Side-chain requirements of a minibinder against an IclR-type helix-turn-helix protein

The target is a bacterial protein containing an IclR-type helix-turn-helix domain. Its site combines a helical surface of leucine, serine, threonine and arginine with neighbouring strands and loops that carry further basic residues.

Target sequence: MPLLDQKKNKSFLLVLNQLKQIDPEFPIQYAICLAEIAECEGCSLTDLSEKTGLALSTVSRIVGALSNYRQKGEAYGLVDMRVSETERRKKELFLTEKGLHTLTKILSSFE

Starting 64-residue minibinder: MSEYEEYFDEAEKDARAEGYSPEAIRQAKEFVRRMLERGEIDPDDVDEIAYAFVKKLYEFNAQQ

The predicted pose of the binder on its target:
């Protein structure tokens, strides 16, 4: 049996624990959407739907929860949606200051 | 079926599975349909339709 890289496995565990710091029940699809938005700031809900393979209805609800609209508890406040100044119909997704800080902490686990 | 009605059908299924109030779902759909009928949202702007629906769903559900 090949040996697992225990240093990388510890980094993986640290990432998982950082996600739990956001919310003990933080859904993996929310983490995926957060990471996709960070990779392509300025993308639309439709772009996110294509990138994740999730239905537009699903990503719109997830982005709502990541921003200001969550069914239970306080909204996460990690993402913001802005109307494009140059493309009238385009709604653009960005990390908030809190979102950038949170993701920076998660990514520090790989150091 | 129009493209935005397909969105509403999918969004209702998603919202029900997530435990949103059926009444809030109905109210949010109706509110956004009225905006579409009045020309306040372009029916081809699926991003704006999705954004408006999620915002209204949250607002109406909070009133339940």
């Amino acid at each position: 049996m090949p040996l697992l890289d225990q240093k990388k496995n510890k980094s993986f565990l640290l990432v998982l624990n950082q996600l739990k710091q956001i919310d003990p029940e933080f859904p993996i699809q929310y983490a995926i959407c957060l990471a996709e938005i960070a990779e392509c700031e300025g993308c639309s809900l439709t772009d996110l739907s294509e990138k994740t393979g999730l239905a537009l209805s699903t990503v719109s609800r997830i982005v709502g929860a990541l921003s200001n609209y969550r069914q239970k508890g306080e909204a996460y406040g990690l993402v913001d949606m802005r109307v494009s100044e140059t493309e009238r119909r385009k709604k653009e997704l960005f990390l908030t200051e809190k979102g950038l800080h949170t993701l920076t902490k998660i990514l520090s686990s790989f150091e | 079926m129009s493209e935005y009605e397909e969105y509403f059908d999918e969004a209702e299924k998603d919202a029900r599975a997530e435990g949103y109030s059926p009444e809030a779902i109905r109210q949010a759909k109706e509110f956004v349909r009225r905006m579409l009928e009045r020309g306040e949202i372009d029916p081809d702007d699926v991003d704006e339709i999705a954004y408006a629906f999620v915002k209204k769903l949250y607002e109406f559900n909070a009133q339940q």

At the start, the binder's first helix lies against target Leu56, Ser57 and Arg61, while its third runs from target Thr46 to Tyr69 and Arg70. All structures and outcomes here are computed predictions, and none has been confirmed by experiment.

The first design, D14L in the binder's first helix, ranks worse than the start. Asp14 forms a salt bridge with target Arg61 and a hydrogen bond to Thr58. Leucine touches both residues but can make neither bond, which suggests that packing alone is insufficient on this polar patch.

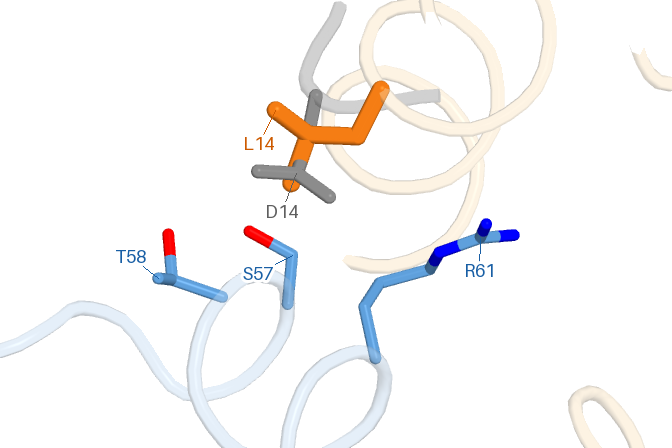
D14L beside target Ser57, Thr58 and Arg61, with the old side chain in gray, the new in orange and target residues in blue. Only one of the repeated predictions is pictured each time, with dashes for its possible hydrogen bonds; a bond that most other predictions lack is treated as absent in the text.

Y51F, in the third helix, leaves the ranking about the same and is not kept. The ring still rests on target Met81 and now also meets Tyr69, so the hydroxyl appears dispensable.

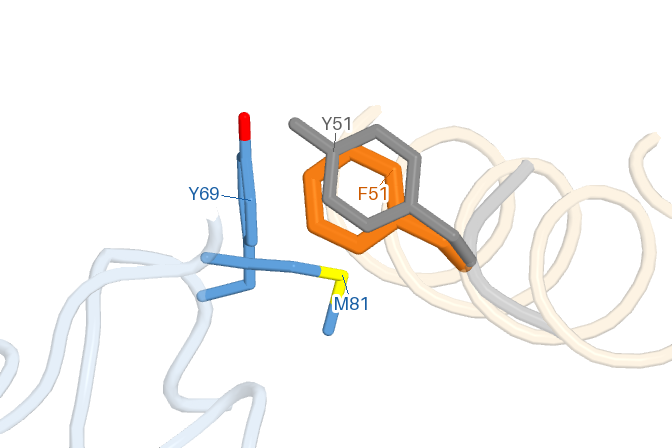
Y51F with target Tyr69 and Met81.

D14T is predicted to impair binding. The variant cannot be placed reliably, but neutral threonine would be unable to pair with the charge of target Arg61 as aspartate does.

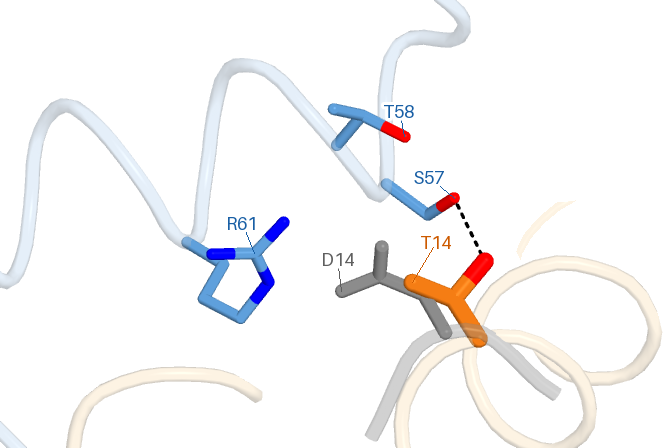
D14T with target Ser57, Thr58 and Arg61.

Together, Y7F, D47S and N61P rank far worse, with no dependable pose. Binder Tyr7, in the first helix, loses the hydroxyl that bonds to target Ser60. In the third helix, serine replaces the aspartate that bonds to target Thr46 and the Leu45 and Thr46 backbone, while proline may distort the far end. Any of these could be responsible.

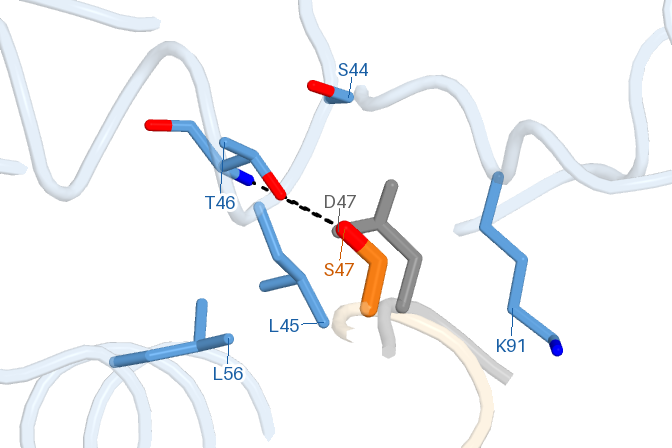
D47S with target Ser44, Leu45 and Thr46.

D14E is expected to reduce affinity. Glutamate retains the salt bridge to target Arg61 and the hydrogen bond to Thr58, although its packing moves from Arg61 to Thr58. Side-chain length therefore seems to matter as well as charge.

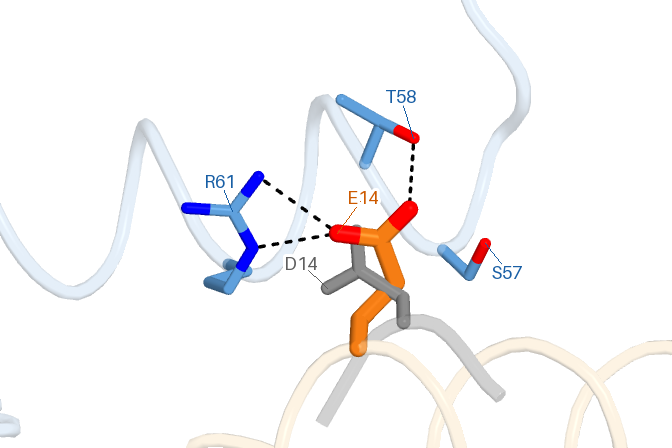
D14E with target Ser57, Thr58 and Arg61.

The design combining D14R, E18L and K55L is predicted to bind far more weakly. Its placement is uncertain, but it removes the acidic partners of target Arg61, puts a positive charge nearby, and replaces the third-helix lysine lying against target Tyr69. Repulsion is plausible, though the effects cannot be separated.

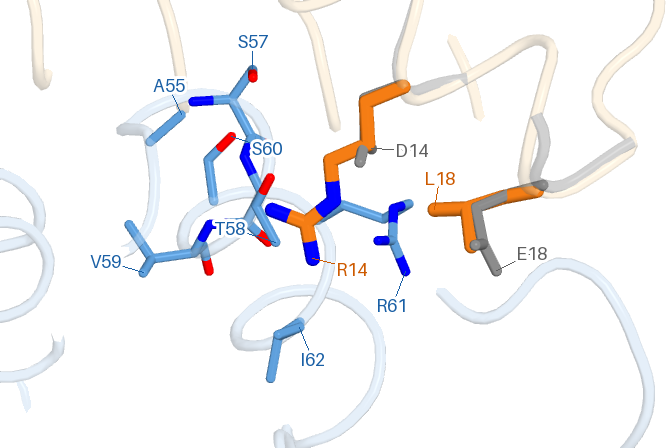
E18L and D14R laid onto the earlier pose, near target Ser57, Thr58 and Arg61.

With E48M, early in the third helix, predicted binding is essentially unchanged, and the start remains the running best. Methionine packs against target Lys91 where glutamate formed a salt bridge. Binder Asp45 takes over that pairing, perhaps compensating.

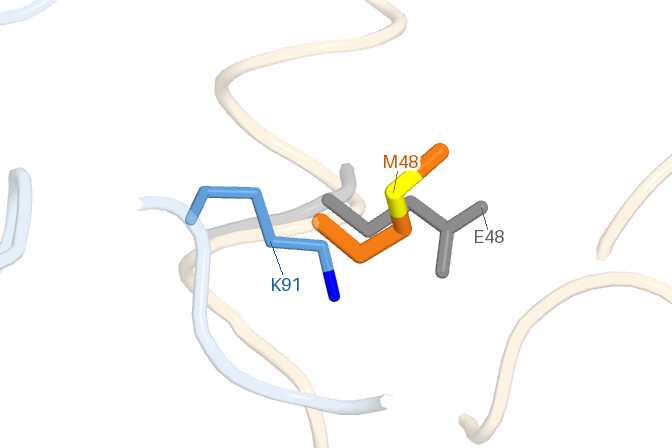
E48M with target Lys91.

Y7S ranks worse. No reliable pose emerges, but serine is probably too short to cover target Leu56 and Ser57 as the tyrosine ring does.

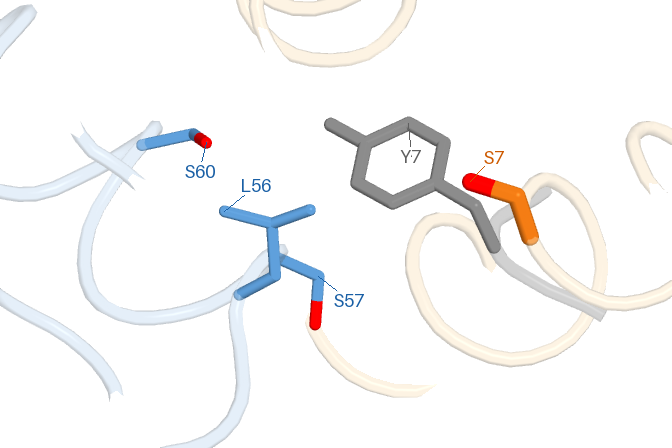
Y7S with target Leu56, Ser57 and Ser60.

Y7A is predicted to impair binding severely. Its contacts are likewise unresolved, but alanine lacks both ring and hydroxyl, which supports the inference that a small side chain leaves this patch poorly covered.

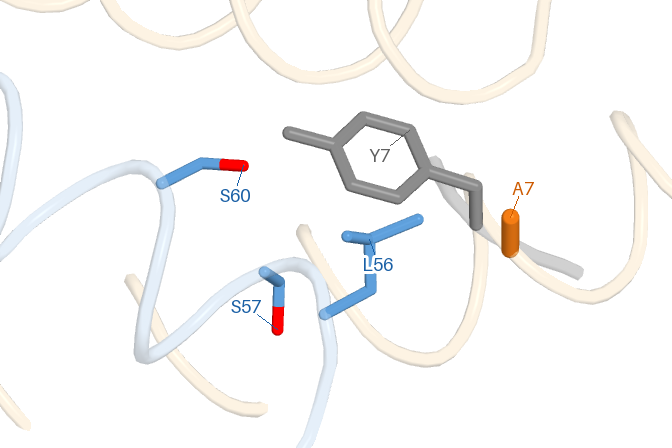
Y7A with target Leu56, Ser57 and Ser60.

Making E10N, E18D and Y58N at once is expected to reduce affinity. Beforehand, binder Glu10 only grazes target Ala55 and Ser57, binder Glu18 pairs with target Arg61, and binder Tyr58 lies on target Tyr69 and Arg70. Without a trustworthy pose or separate variants, no one change can be blamed.

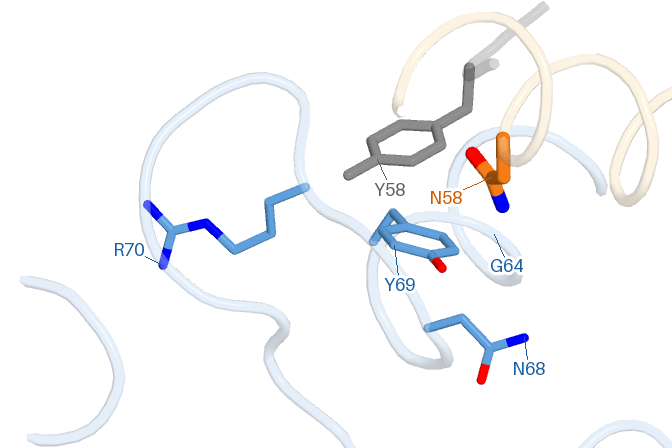
Y58N with target Gly64, Tyr69 and Arg70.

D42H, in the loop before the binder's third helix, ranks worse. The new arrangement is uncertain, but a mostly neutral histidine would probably give up the salt bridge that Asp42 makes with target Arg89.

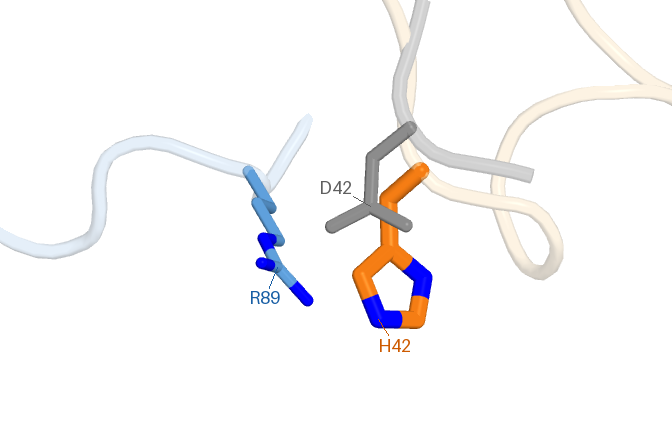
D42H laid onto the earlier pose, beside target Arg89.

E48A ranks about level with the running best and is not retained. Alanine makes no lasting target contact, so the salt bridge from binder Glu48 to target Lys91 seems to contribute little, in agreement with E48M.

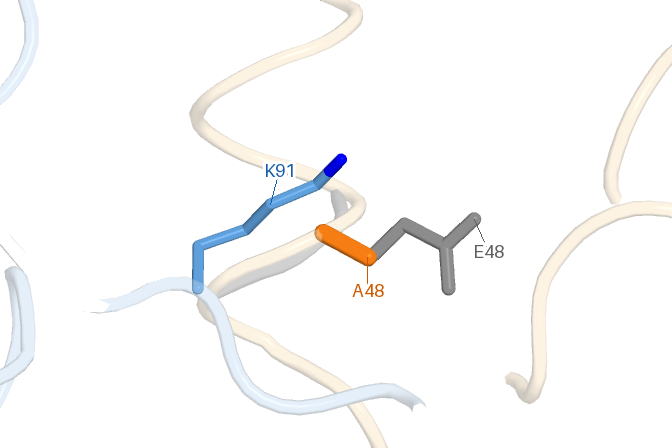
E48A with target Lys91.

The D47T design is predicted to bind more weakly, and its pose is unsettled. A carboxylate is well suited to accepting hydrogen bonds from backbone amides such as those of target Leu45 and Thr46, and threonine's neutral hydroxyl is probably a poor substitute.

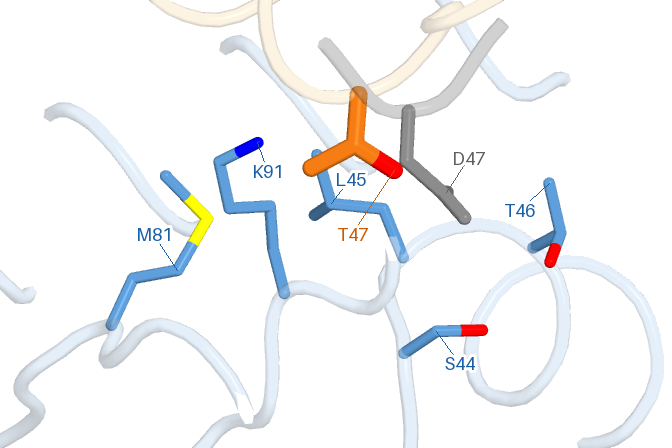
D47T with target Ser44, Leu45 and Thr46.

E18N, at the end of the first helix, is predicted to improve binding and becomes the running best. Asparagine gives up the salt bridge to target Arg61 but stays against it, and binder Tyr20 now packs there too. With binder Asp14 already supplying a negative charge, this packing may be worth more than another acid.

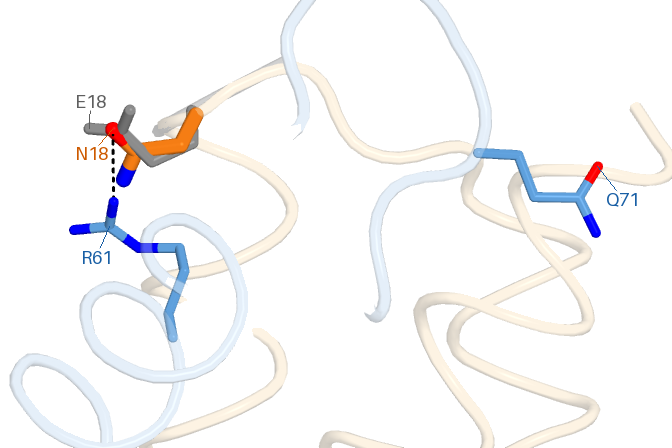
E18N with target Arg61 and Gln71.

Adding Y7W, Y20W and A62E gives a design that ranks far worse and cannot be positioned with confidence. The replaced residues lie against target Leu56 and Ser57, Arg61, and Gln71, respectively. Every replacement is larger, so crowding is possible, but its source is not isolated.

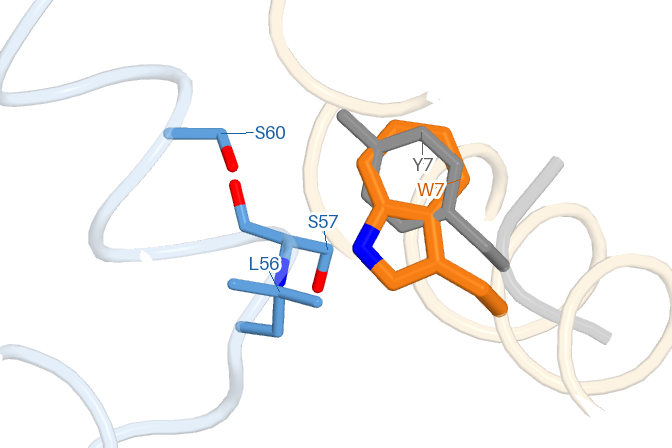
Y7W with target Leu56, Ser57 and Ser60.

N61E, near the binder's C terminus, is expected to enhance affinity and is carried forward with E18N. Asn61 has no persistent contact, whereas Glu61 makes a backbone hydrogen bond to target Lys72. Its charge may also suit this basic stretch of the target. Binder Tyr7 meanwhile loses its hydrogen bond to target Ser60, suggesting that this bond is not essential.

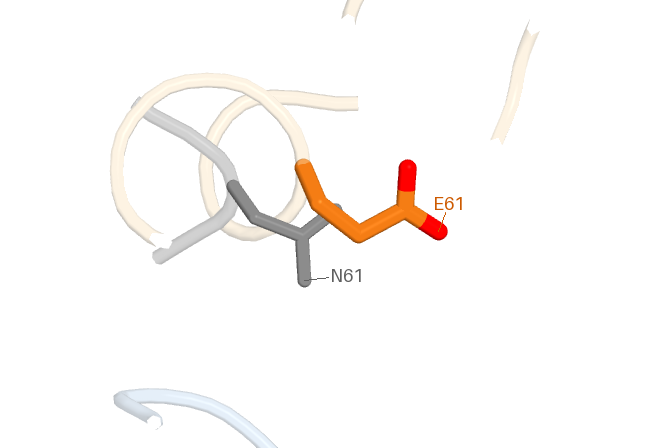
N61E, with no target residue close enough to be drawn.

Y58L, in the third helix, is predicted to weaken binding greatly. In the running best, Tyr58 packs against target Gly64, Tyr69 and Arg70 and bonds to the backbone of Arg61. Leucine touches target Tyr69, Arg70 and Gln71 but offers no side-chain hydrogen bond, and binder Tyr51 also loses a bond it has acquired to target Tyr69. The missing polar contacts may explain the drop.

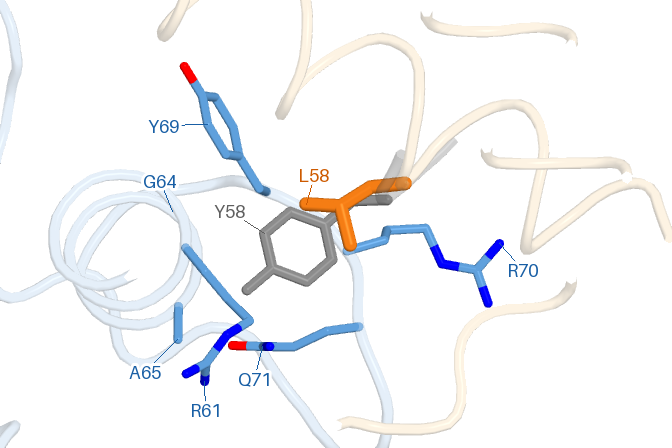
Y58L with target Arg61, Gly64, Tyr69, Arg70 and Gln71.

The combination of E12L, Y51I and Y58N ranks better, and all three changes are kept. Binder Leu12, in the first helix, has no regular target contact, like the glutamate before it. Binder Ile51 gives up target Tyr69 and gains Leu45 while staying on Met81 and Lys91, a largely nonpolar setting suited to a branched hydrocarbon. Binder Asn58 stays against target Tyr69 and Arg70 and bonds to the backbone of Tyr69 and Gln71, which a leucine side chain cannot do.

Elsewhere, binder Asn18 and Tyr20 engage target Gln71, while binder Asp14 loses its bond to target Thr58 and binder Tyr20 leaves target Arg61. No single change can take the credit, particularly as Y58N also belongs to an earlier combination that ranks worse.

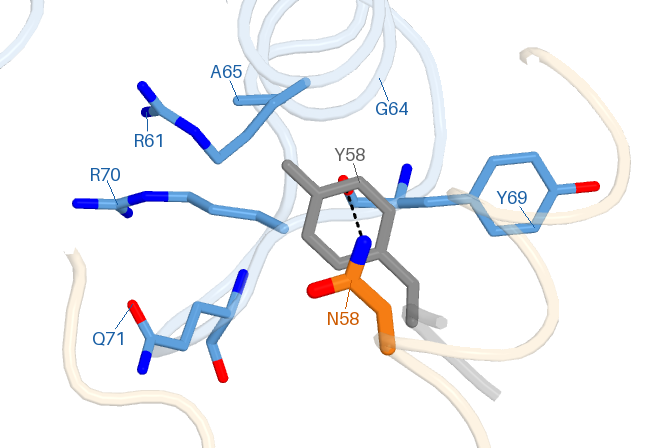
Y58N with target Arg61, Tyr69, Arg70 and Gln71.

D45F, in the loop before the third helix, is expected to reduce affinity sharply. Asp45 lies against target Arg89 and pairs with Lys91, whereas phenylalanine sits on target Leu45, Val63 and Met81 in a shifted pose. Binder Asp47 loses its hydrogen bonds to target Thr46, so the new hydrophobic contact apparently costs more valuable polar ones.

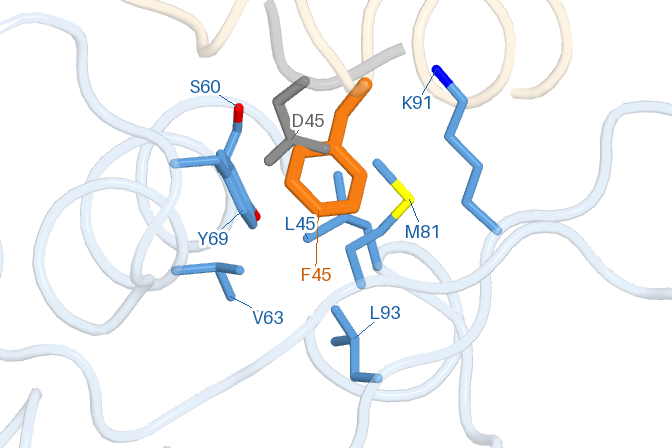
D45F, with the old binder laid onto the new pose, near target Leu45, Val63, Met81 and Lys91.

The best design overall carries E12L, E18N, Y51I, Y58N and N61E. It ranks far better than the start, and its interface is predicted with confidence.

Its sequence is: MSEYEEYFDEALKDARANGYSPEAIRQAKEFVRRMLERGEIDPDDVDEIAIAFVKKLNEFEAQQ

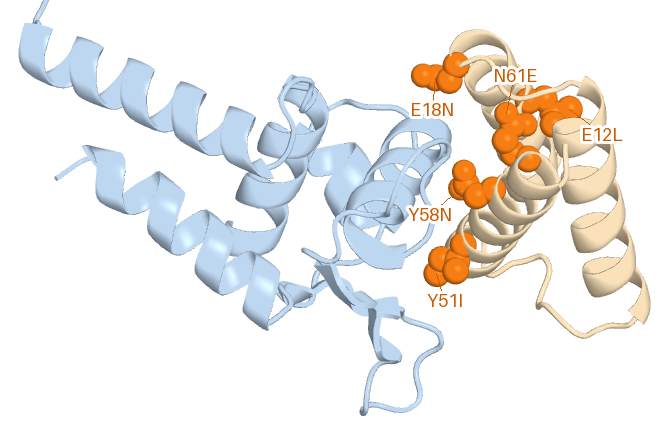
The whole final complex, with the target in pale blue, the binder in pale orange and side chains that differ from the start as orange spheres.

Against this target, the predictions favor a binder with aspartates at the main polar contacts: Asp14 beside target Arg61, Asp47 at target Thr46 and its backbone, and Asp45 by target Arg89 and Lys91. Binder Asp42 is also preferred to histidine, although it is absent from the final interface. Packing comes from binder Tyr7 over target Leu56 and Ser57 and from an aromatic or branched hydrophobic residue at binder position 51 against target Met81, alongside the binder's unvaried Val46 and Val54. Binder position 18 favors asparagine over glutamate, position 61 favors the reverse, and position 58 appears to need a side chain that can hydrogen-bond to the target backbone. Position 48 tolerates losing its charge.

The predictions disfavor small residues at binder position 7, leucine at 58, phenylalanine at 45, and every tested replacement of Asp14 or Asp47, even one as conservative as D14E.